Binder edits against a Lactobacillaceae DNA repair methyltransferase

The site on this methylated-DNA--protein-cysteine methyltransferase posed a mixed chemical problem. Its helices and loops presented basic, acidic and neutral polar groups among hydrophobic side chains, so a binder had to cover nonpolar surface without stranding charges or hydrogen-bonding groups.

Target sequence: MTKDIFYSKTKINNRFYLIASTVDGLVFVGCQNGNMDELKSFFKKEKLVYDEKKNEPYVIELEEYLSGKRKEFDFNLDVTGTEFQMKVWQQLRKIPYGSLSNYSKIATQIGNPKAVRAVGTAIGRNPVSIIVPCHRVLSKNGSLGGYRGGLPMKRELLNLEKEVSEHV

Starting binder, a 120-residue nanobody: DVQLVESGGGLVQAGGSLGLSCAASGTNISKNDMGWYRQAPGKQREMVATSGYLNMKVYADSAKGRFTISRDNAKNTVYLQMNSLKPEDTAVYYCNYELQISYDYSINYWGQGTQVTVSS

Folding the sequences together gives this model.
């Protein structure tokens, strides 16, 4: 049995975000100014139900993060994926606010150091942008690599975290 | 000093259910990974399920759909509900707690293990 997916669209700092959750937690944060096709590509079998009130707690914390007022989140995730995807995404979550990692390090940390390309693919399929911080992963040489939400969004998030971290 | 106390193991018929629990002391589990591994005779220890920060959960393919991990941060405890048990699930089940010291360094703590035996 699949759970209902409660989705809504919110405007934060002149950007629109699709947010989706189940009764058990947050399952989706879309790219900036994304559309329903993005959400549907992640949830092909599930019933999608519009419900802003279900997502209010997640939107509040996301707004605080994007304003530079929050570094950590205090709600549950209900993300699902293959065992490999879940190991990668769980490892991403351990990257501290304002810190960076790289694809090779993630591959080593999940016990599969030769799977760097597969790690990159799993990172690109992260359904919960920002909260599972794939924007904090760069190429080994320091270049941005890719990002599901596009490089401008990745740069924006990295700059936000750098500015907050450097303010003493 | 981190201590892990497991309970709930035992003997059960195939198709039956068991609930395991693991209480941690000397630490706050809310921001760290905690979960269950198992080791059958003659095999290597393998992950069964983990629960981490923001209640993010990872299941081994063999456990998906039958086992449910949950945590109660107020009681500093993690649970494994095992349903539709098979003889192949027979193993010693170990509670694991991964204390993250820094991004690049963690310390793993293990319980003493609890035996789960599934008879046919």
């Amino acid at each position: 049995m699949t759970k209902d997916i409660f989705y809504s669209k919110t405007k934060i700092n002149n950007r629109f975000y699709l947010i989706a959750s189940t009764v058990d937690g947050l399952v989706f944060v879309g790219c900036q100014n994304g559309n329903m096709d993005e959400l549907k590509s992640f949830f092909k079998k599930e019933k999608l139900v519009y419900d802003e009130k279900k997502n209010e707690p997640y939107v509040i914390e996301l707004e605080e993060y994007l304003s530079g007022k929050r570094k950590e989140f205090d709600f549950n995730l209900d993300v699902t994926g293959t065992e490999f995807q879940m190991k990668v995404w769980q490892q991403l979550r351990k990257i501290p606010y304002g810190s960076l990692s790289n694809y090779s390090k993630i591959a080593t940390q999940i016990g599969n150091p030769k799977a760097v390309r597969a790690v990159g693919t799993a990172i690109g399929r992260n359904p919960v942008s920002i909260i599972v911080p794939c924007h904090r992963v760069l190429s080994k040489n320091g270049s941005l690599g890719g990002y599901r939400g596009g490089l401008p969004m990745k740069r924006e998030l990295l700059n936000l975290e750098k500015e907050v971290s450097e303010h003493v | 000093d981190v201590q892990l106390v497991e309970s709930g193991g035992g003997l059960v018929q195939a198709g039956g259910s068991l609930g395991l629990s693991c209480a941690a002391s000397g630490t706050n589990i809310s921001k760290n990974d905690m979960g269950w591994y198992r080791q059958a005779p003659g095999k290597q220890r393998e992950m069964v399920a983990t629960s981490g920060y923001l209640n993010m959960k990872v299941y081994a393919d063999s456990a998906k759909g039958r086992f449910t991990i949950s945590r109660d941060n107020a009681k500093n405890t993690v649970y494994l509900q095992m349903n539709s048990l098979k003889p192949e699930d027979t193993a010693v089940y170990y509670c694991n707690y991964e204390l993250q010291i820094s991004y690049d360094y963690s310390i793993n703590y293990w319980g003493q293990g609890t035996q789960v035996t599934v008879s046919s």

Every structure and binding outcome described here was computed, and none was measured. Residues are numbered sequentially along each chain, not by an antibody scheme. Each mutant was made from, and compared with, the best design up to that point, called the baseline.

1. Predicted affinity after Y53→E stood above that of the starting design. In CDR2, the tyrosine had rested against target R93 and hydrogen-bonded to the backbone of target F73. Glutamate instead formed a salt bridge with R93, which lost its bridge to binder D33. A flexible polar group may have suited the arginine's surroundings better than a ring. The edit was kept.

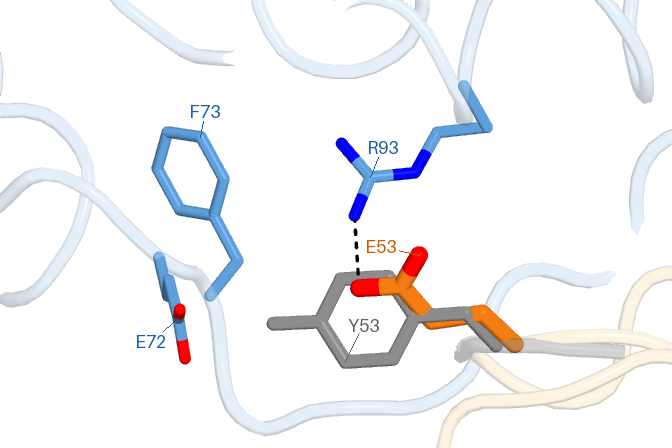
Y53→E beside target E72, F73 and R93, with the old side chain in gray, the new one in orange and target residues in blue. Throughout, dashed lines are the polar contacts of just the one model drawn; the description keeps to bonds found in a majority of the models.

2. I'd call Y103→M a heavy loser for predicted binding. This CDR3 tyrosine had lain against target K94, I95, P96, S101, K105 and Q109, with hydrogen bonds to S101 and Q109. The mutant could not be placed reliably, so its contacts were unknown, but methionine offered neither a flat ring nor a hydroxyl. Tyrosine stayed.

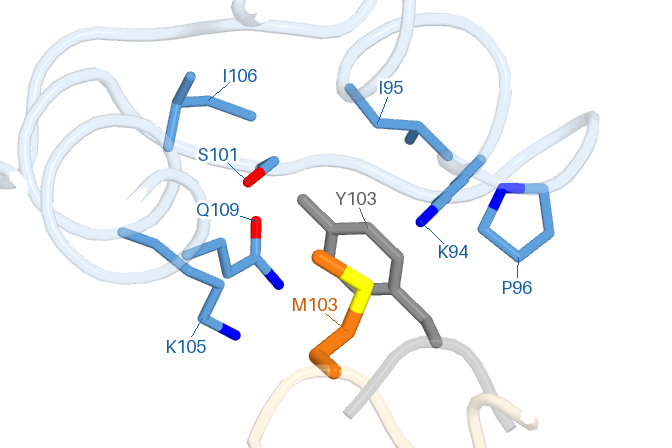
Y103→M laid onto the earlier design's pose, near target K94, P96, S101, K105 and Q109.

3. The mutant with E53→L and L54→F was judged far worse than the baseline in predicted binding. Leucine 53 traded the salt bridge with target R93 for a backbone hydrogen bond, and binder K31 lost its bridge to target E72. Phenylalanine 54 preserved the contacts with target F73, L77 and R93. Lost polarity or added bulk could have been responsible, and the pair did not separate them. Both were dropped.

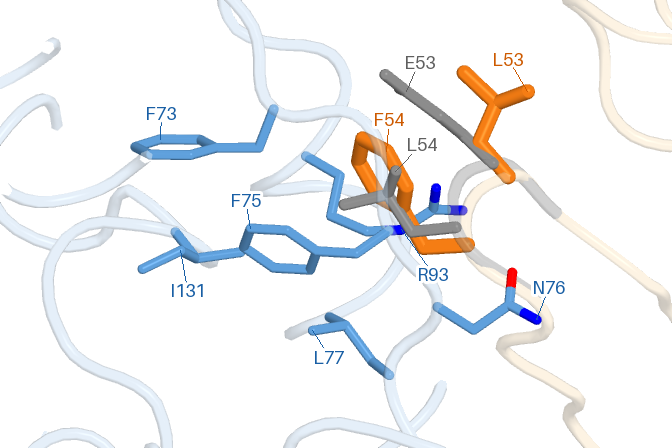
E53→L and L54→F with target F73, F75, N76, L77, R93 and I131.

4. The binder was changed by Q100→R, and predicted binding was enhanced. The CDR3 glutamine had only grazed target K94, and arginine put a positive charge near that lysine. Binder K31 also lost its bridge to target E72, and binder M56 its contact with target R93. These apparently unfavorable changes did not explain the gain. R100 joined the baseline.

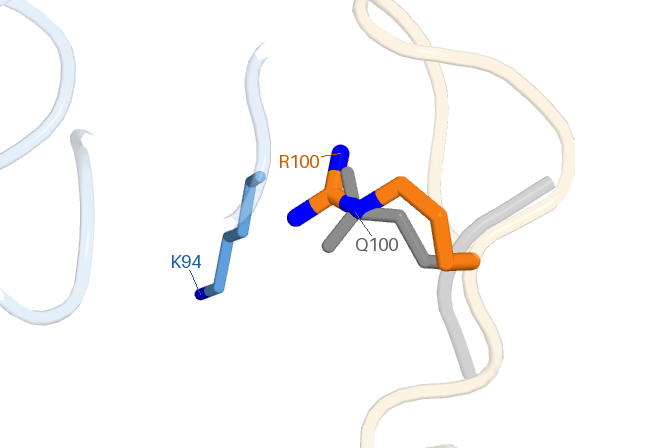
Q100→R next to target K94.

5. When L54→Y was modeled, the complex was destabilized. Like leucine, tyrosine at this CDR2 position touched target F73, L77 and R93 and made a main-chain hydrogen bond with L77. Elsewhere, binder M56 regained target R93, while binder Y103 lost its packing against target Q109. The larger, more polar ring found no new partner, suggesting that leucine already filled this patch adequately. The edit was discarded.

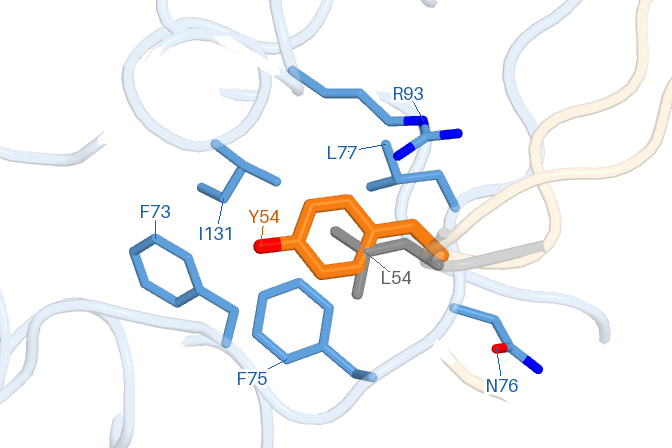
L54→Y among target F73, F75, N76, L77, R93 and I131.

6. V58→A and Y103→V together strongly disfavored binding in the model. Valine 58 in CDR2 had covered target M86, K87 and Q90, whereas alanine reached only M86. Valine 103 reduced the tyrosine's broad footprint to contact with target P96 and a backbone hydrogen bond to Q109. New contacts from binder M56 and R100 did not compensate. Lost surface coverage was the likely cause, though neither edit's share was isolated. Neither was kept.

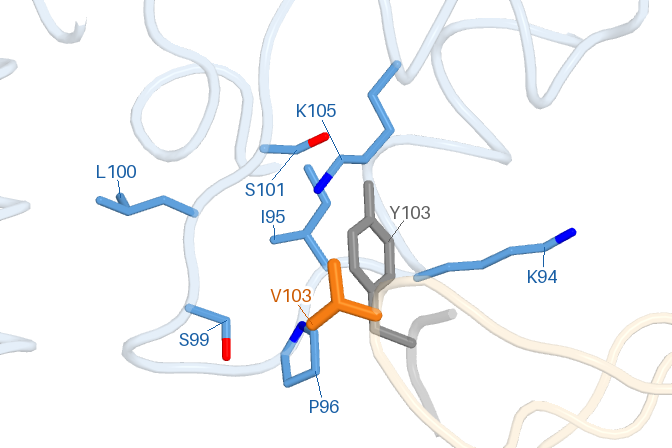
Y103→V with target K94, I95, P96, L100, S101 and K105.

7. Computed affinity after E53→K stood about level with the baseline. Lysine lay against target R93 without a salt bridge, and binder D33 resumed its pairing with that arginine. This handover may have offset the charge reversal, and it suggested that position 53 did not strictly need an acid. Glutamate remained.

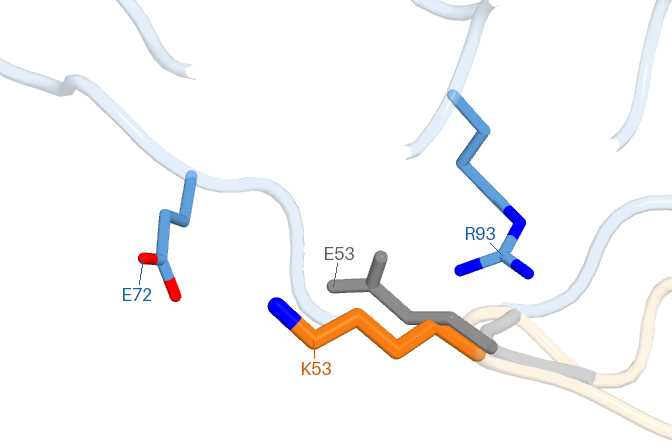
E53→K near target E72 and R93.

8. M56→I was, by prediction, a loser by a wide margin. The CDR2 methionine had nestled against target L77, W89 and Q90, and no dependable arrangement emerged for the mutant. Isoleucine is also hydrophobic, but it branches near the backbone and has less reach, so shape was a plausible problem. The baseline was unchanged.

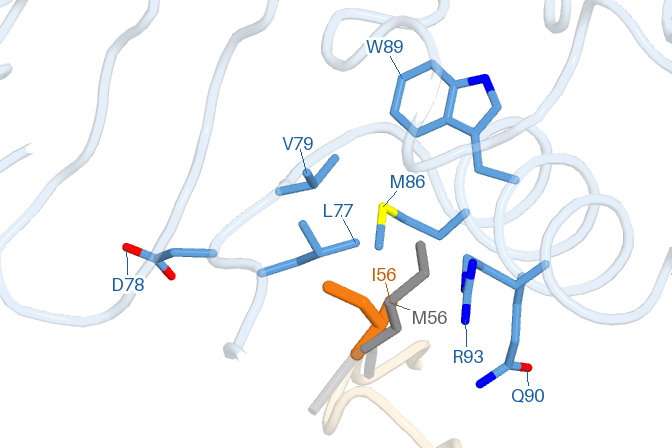
M56→I laid onto the earlier design's pose, with target L77, V79, M86, W89, Q90 and R93.

9. The T50→K mutant was compared with the baseline, and its modeled binding was far worse. The CDR2 threonine had hydrogen-bonded to target Q90. Lysine gave that up and brought its charge close to target K94. Binder R100 gained packing against K94, while binder Y103 lost packing against target Q109. The missing bond, extra length and repulsion could all have contributed. Threonine was retained.

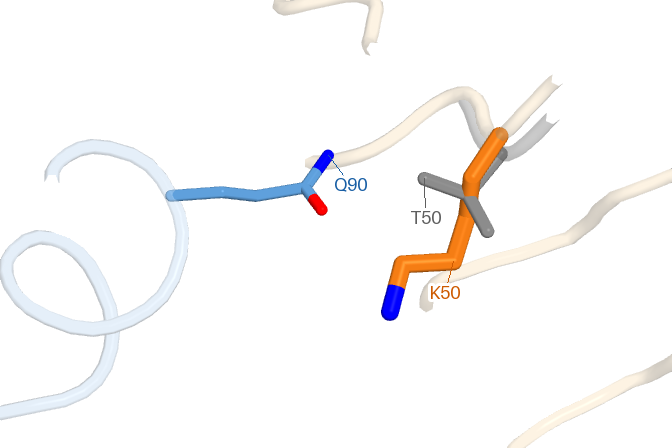
T50→K beside target Q90.

10. The binder received M56→F and S106→Y, and what followed was an improvement in predicted binding. Phenylalanine 56 kept target W89 and Q90, left L77, and added V79, M86 and R93. Position 106 in CDR3 made no lasting contact before or after. Binder K31 recovered its bridge to target E72, D33 hydrogen-bonded to target Q90, and R100 settled against target K94. Fuller coverage of the hydrophobic patch was a plausible explanation, but neither edit was tested alone. Both were carried forward.

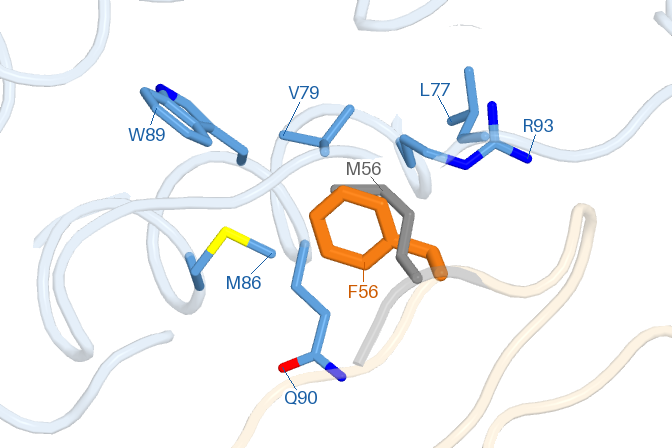
M56→F among target L77, V79, M86, W89, Q90 and R93.

11. When T50→S was modeled, the stability of the complex was essentially unaffected. Serine preserved the hydrogen bond to target Q90. Taken with the lysine mutant, this suggested that a small hydroxyl-bearing side chain mattered and that threonine's methyl group was dispensable. The baseline kept threonine.

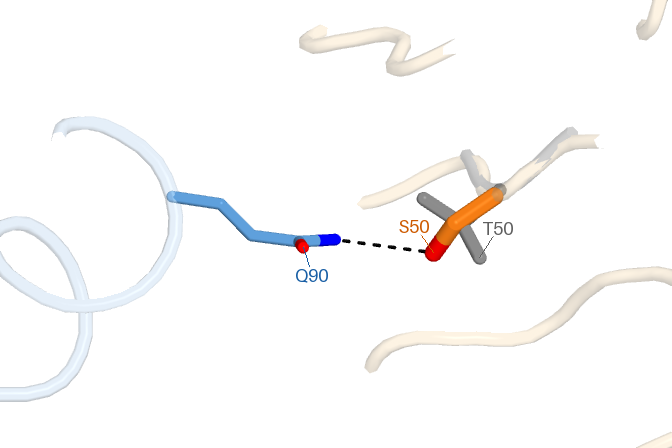
T50→S beside target Q90.

12. E53→F in CDR2 disfavored predicted binding. A backbone hydrogen bond replaced the salt bridge to target R93, and binder L54 lost contact with that arginine. Glutamate had now outperformed both tyrosine and phenylalanine while lysine roughly matched it, pointing to a preference for flexible, charged side chains of either sign. The edit was dropped.

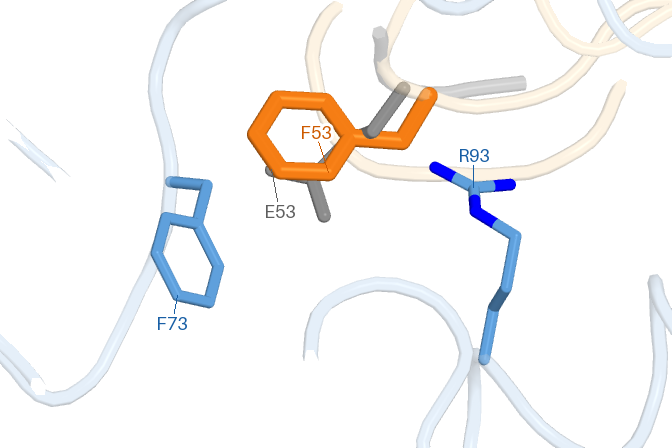
E53→F with target F73 and R93.

13. Expected affinity after Y59→H and E98→W stood far below the baseline. Y59 in CDR2 had only brushed target E83, whereas E98 in CDR3 had formed a salt bridge with target K94. The mutant yielded no trustworthy binding geometry. Replacing that bridge with a bulky ring was the more obvious suspect, but the histidine could not be ruled out. Neither edit was adopted.

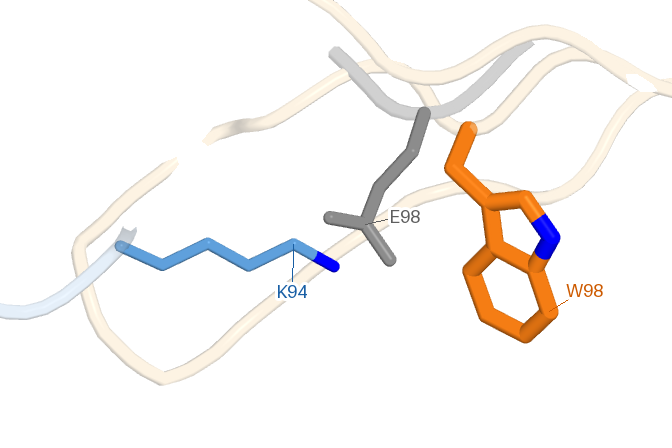
E98→W next to target K94.

14. I'd call K31→Y with D33→G a severe loss for computed binding. In CDR1, K31 had paired with target E72, while D33 had paired with target K94 and hydrogen-bonded to Q90. The mutant's placement was uncertain. Removing both complementary charges probably hurt, although their separate costs were unknown. Both original residues stayed.

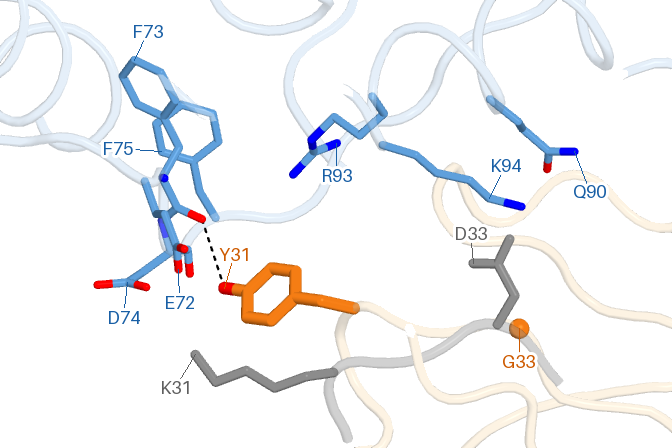
K31→Y and D33→G with target E72, F73, Q90, R93 and K94.

15. The Y103→M mutant, this time built on the later baseline, was judged worse in predicted binding. Methionine touched target I95, P96 and L100 but lacked the tyrosine's hydrogen bonds to S101 and Q109 and its packing against K94 and K105. Binder R100 also lost contact with target K94. Hydrophobic contact alone seemed insufficient on this partly polar surface, and tyrosine stayed.

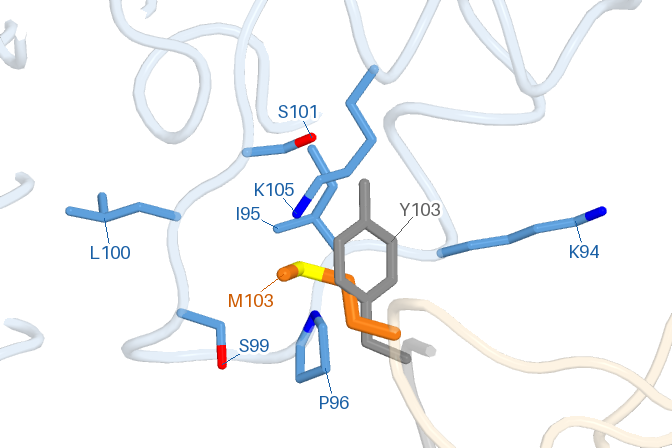
Y103→M among target K94, I95, P96, L100, S101 and K105.

16. The binder was changed by V58→T and S102→T, and modeled binding was greatly impaired. Threonine 58 still touched target M86 but exchanged packing against target Q90 for a hydrogen bond. Position 102 in CDR3 had no persistent target contact in either form. Burying a hydroxyl at 58 may have cost more than the bond repaid, or branching at 102 may have disturbed the loop. The contacts did not settle this, and both edits were discarded.

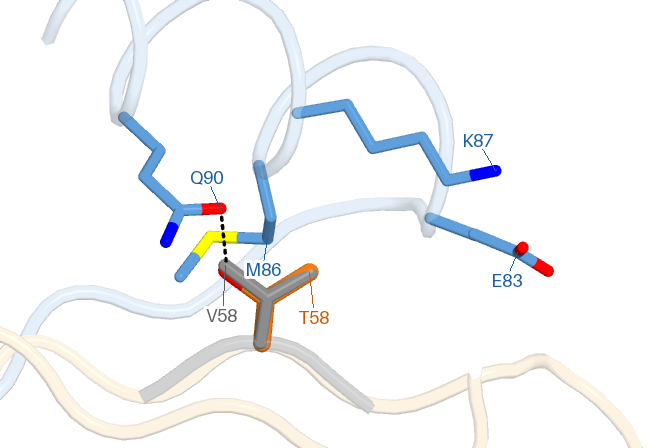
V58→T with target E83, M86, K87 and Q90.

17. When Y103→W was modeled, the complex was strongly destabilized. Tryptophan lay against target I95, P96, L100, S101 and K105, but lost K94 and the hydrogen bonds to S101 and Q109. Binder E53 also lost its bridge to target R93, and the charge of binder R100 no longer sat near target K94. An aromatic ring alone was apparently no substitute for tyrosine's size and hydroxyl. The edit was not kept.

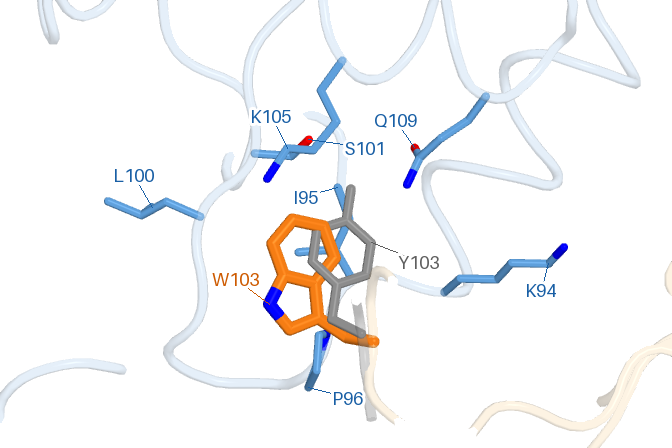
Y103→W among target K94, I95, P96, L100, S101, K105 and Q109.

The best design was mutant 10, which carried Y53→E, M56→F, Q100→R and S106→Y. Its predicted binding was far better than that of the starting design, and its interface was modeled with confidence.

Final sequence: DVQLVESGGGLVQAGGSLGLSCAASGTNISKNDMGWYRQAPGKQREMVATSGELNFKVYADSAKGRFTISRDNAKNTVYLQMNSLKPEDTAVYYCNYELRISYDYYINYWGQGTQVTVSS

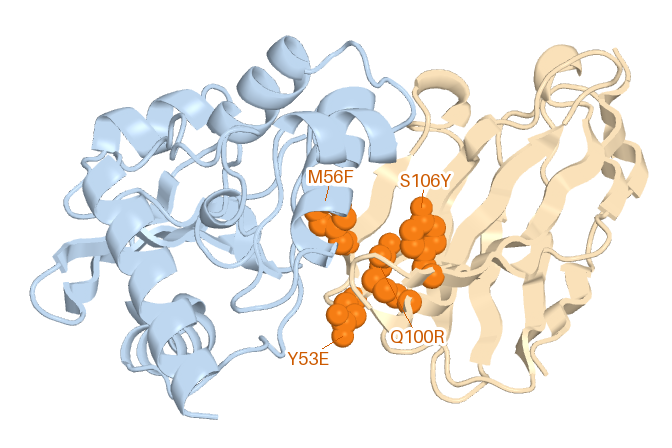
The whole final complex, with the target in pale blue, the binder in pale orange and side chains that differ from the start as orange spheres.

The predictions favored a hydrophobic center in CDR2: leucine at 54 against target F73 and L77, phenylalanine at 56 against target V79, M86 and W89, and valine at 58 over target M86 and Q90. Support for F56 and V58 came only from paired edits. In CDR3 they favored tyrosine at 103, which combined broad packing around target P96 with hydrogen bonds to S101 and Q109 and outperformed every replacement tried.

Around these positions, the predictions favored threonine or serine at 50 for target Q90 and a flexible charged residue at 53 beside target R93. Arginine at 100 helped for reasons the contacts left unclear. Paired edits also supported keeping the salt bridges from binder K31 to target E72 and from binder D33 and E98 to target K94. The predictions argued against lysine at 50, aromatic rings at 53 or 54, isoleucine at 56 and any of the tested substitutes at 103, and less certainly against a smaller or polar residue at 58.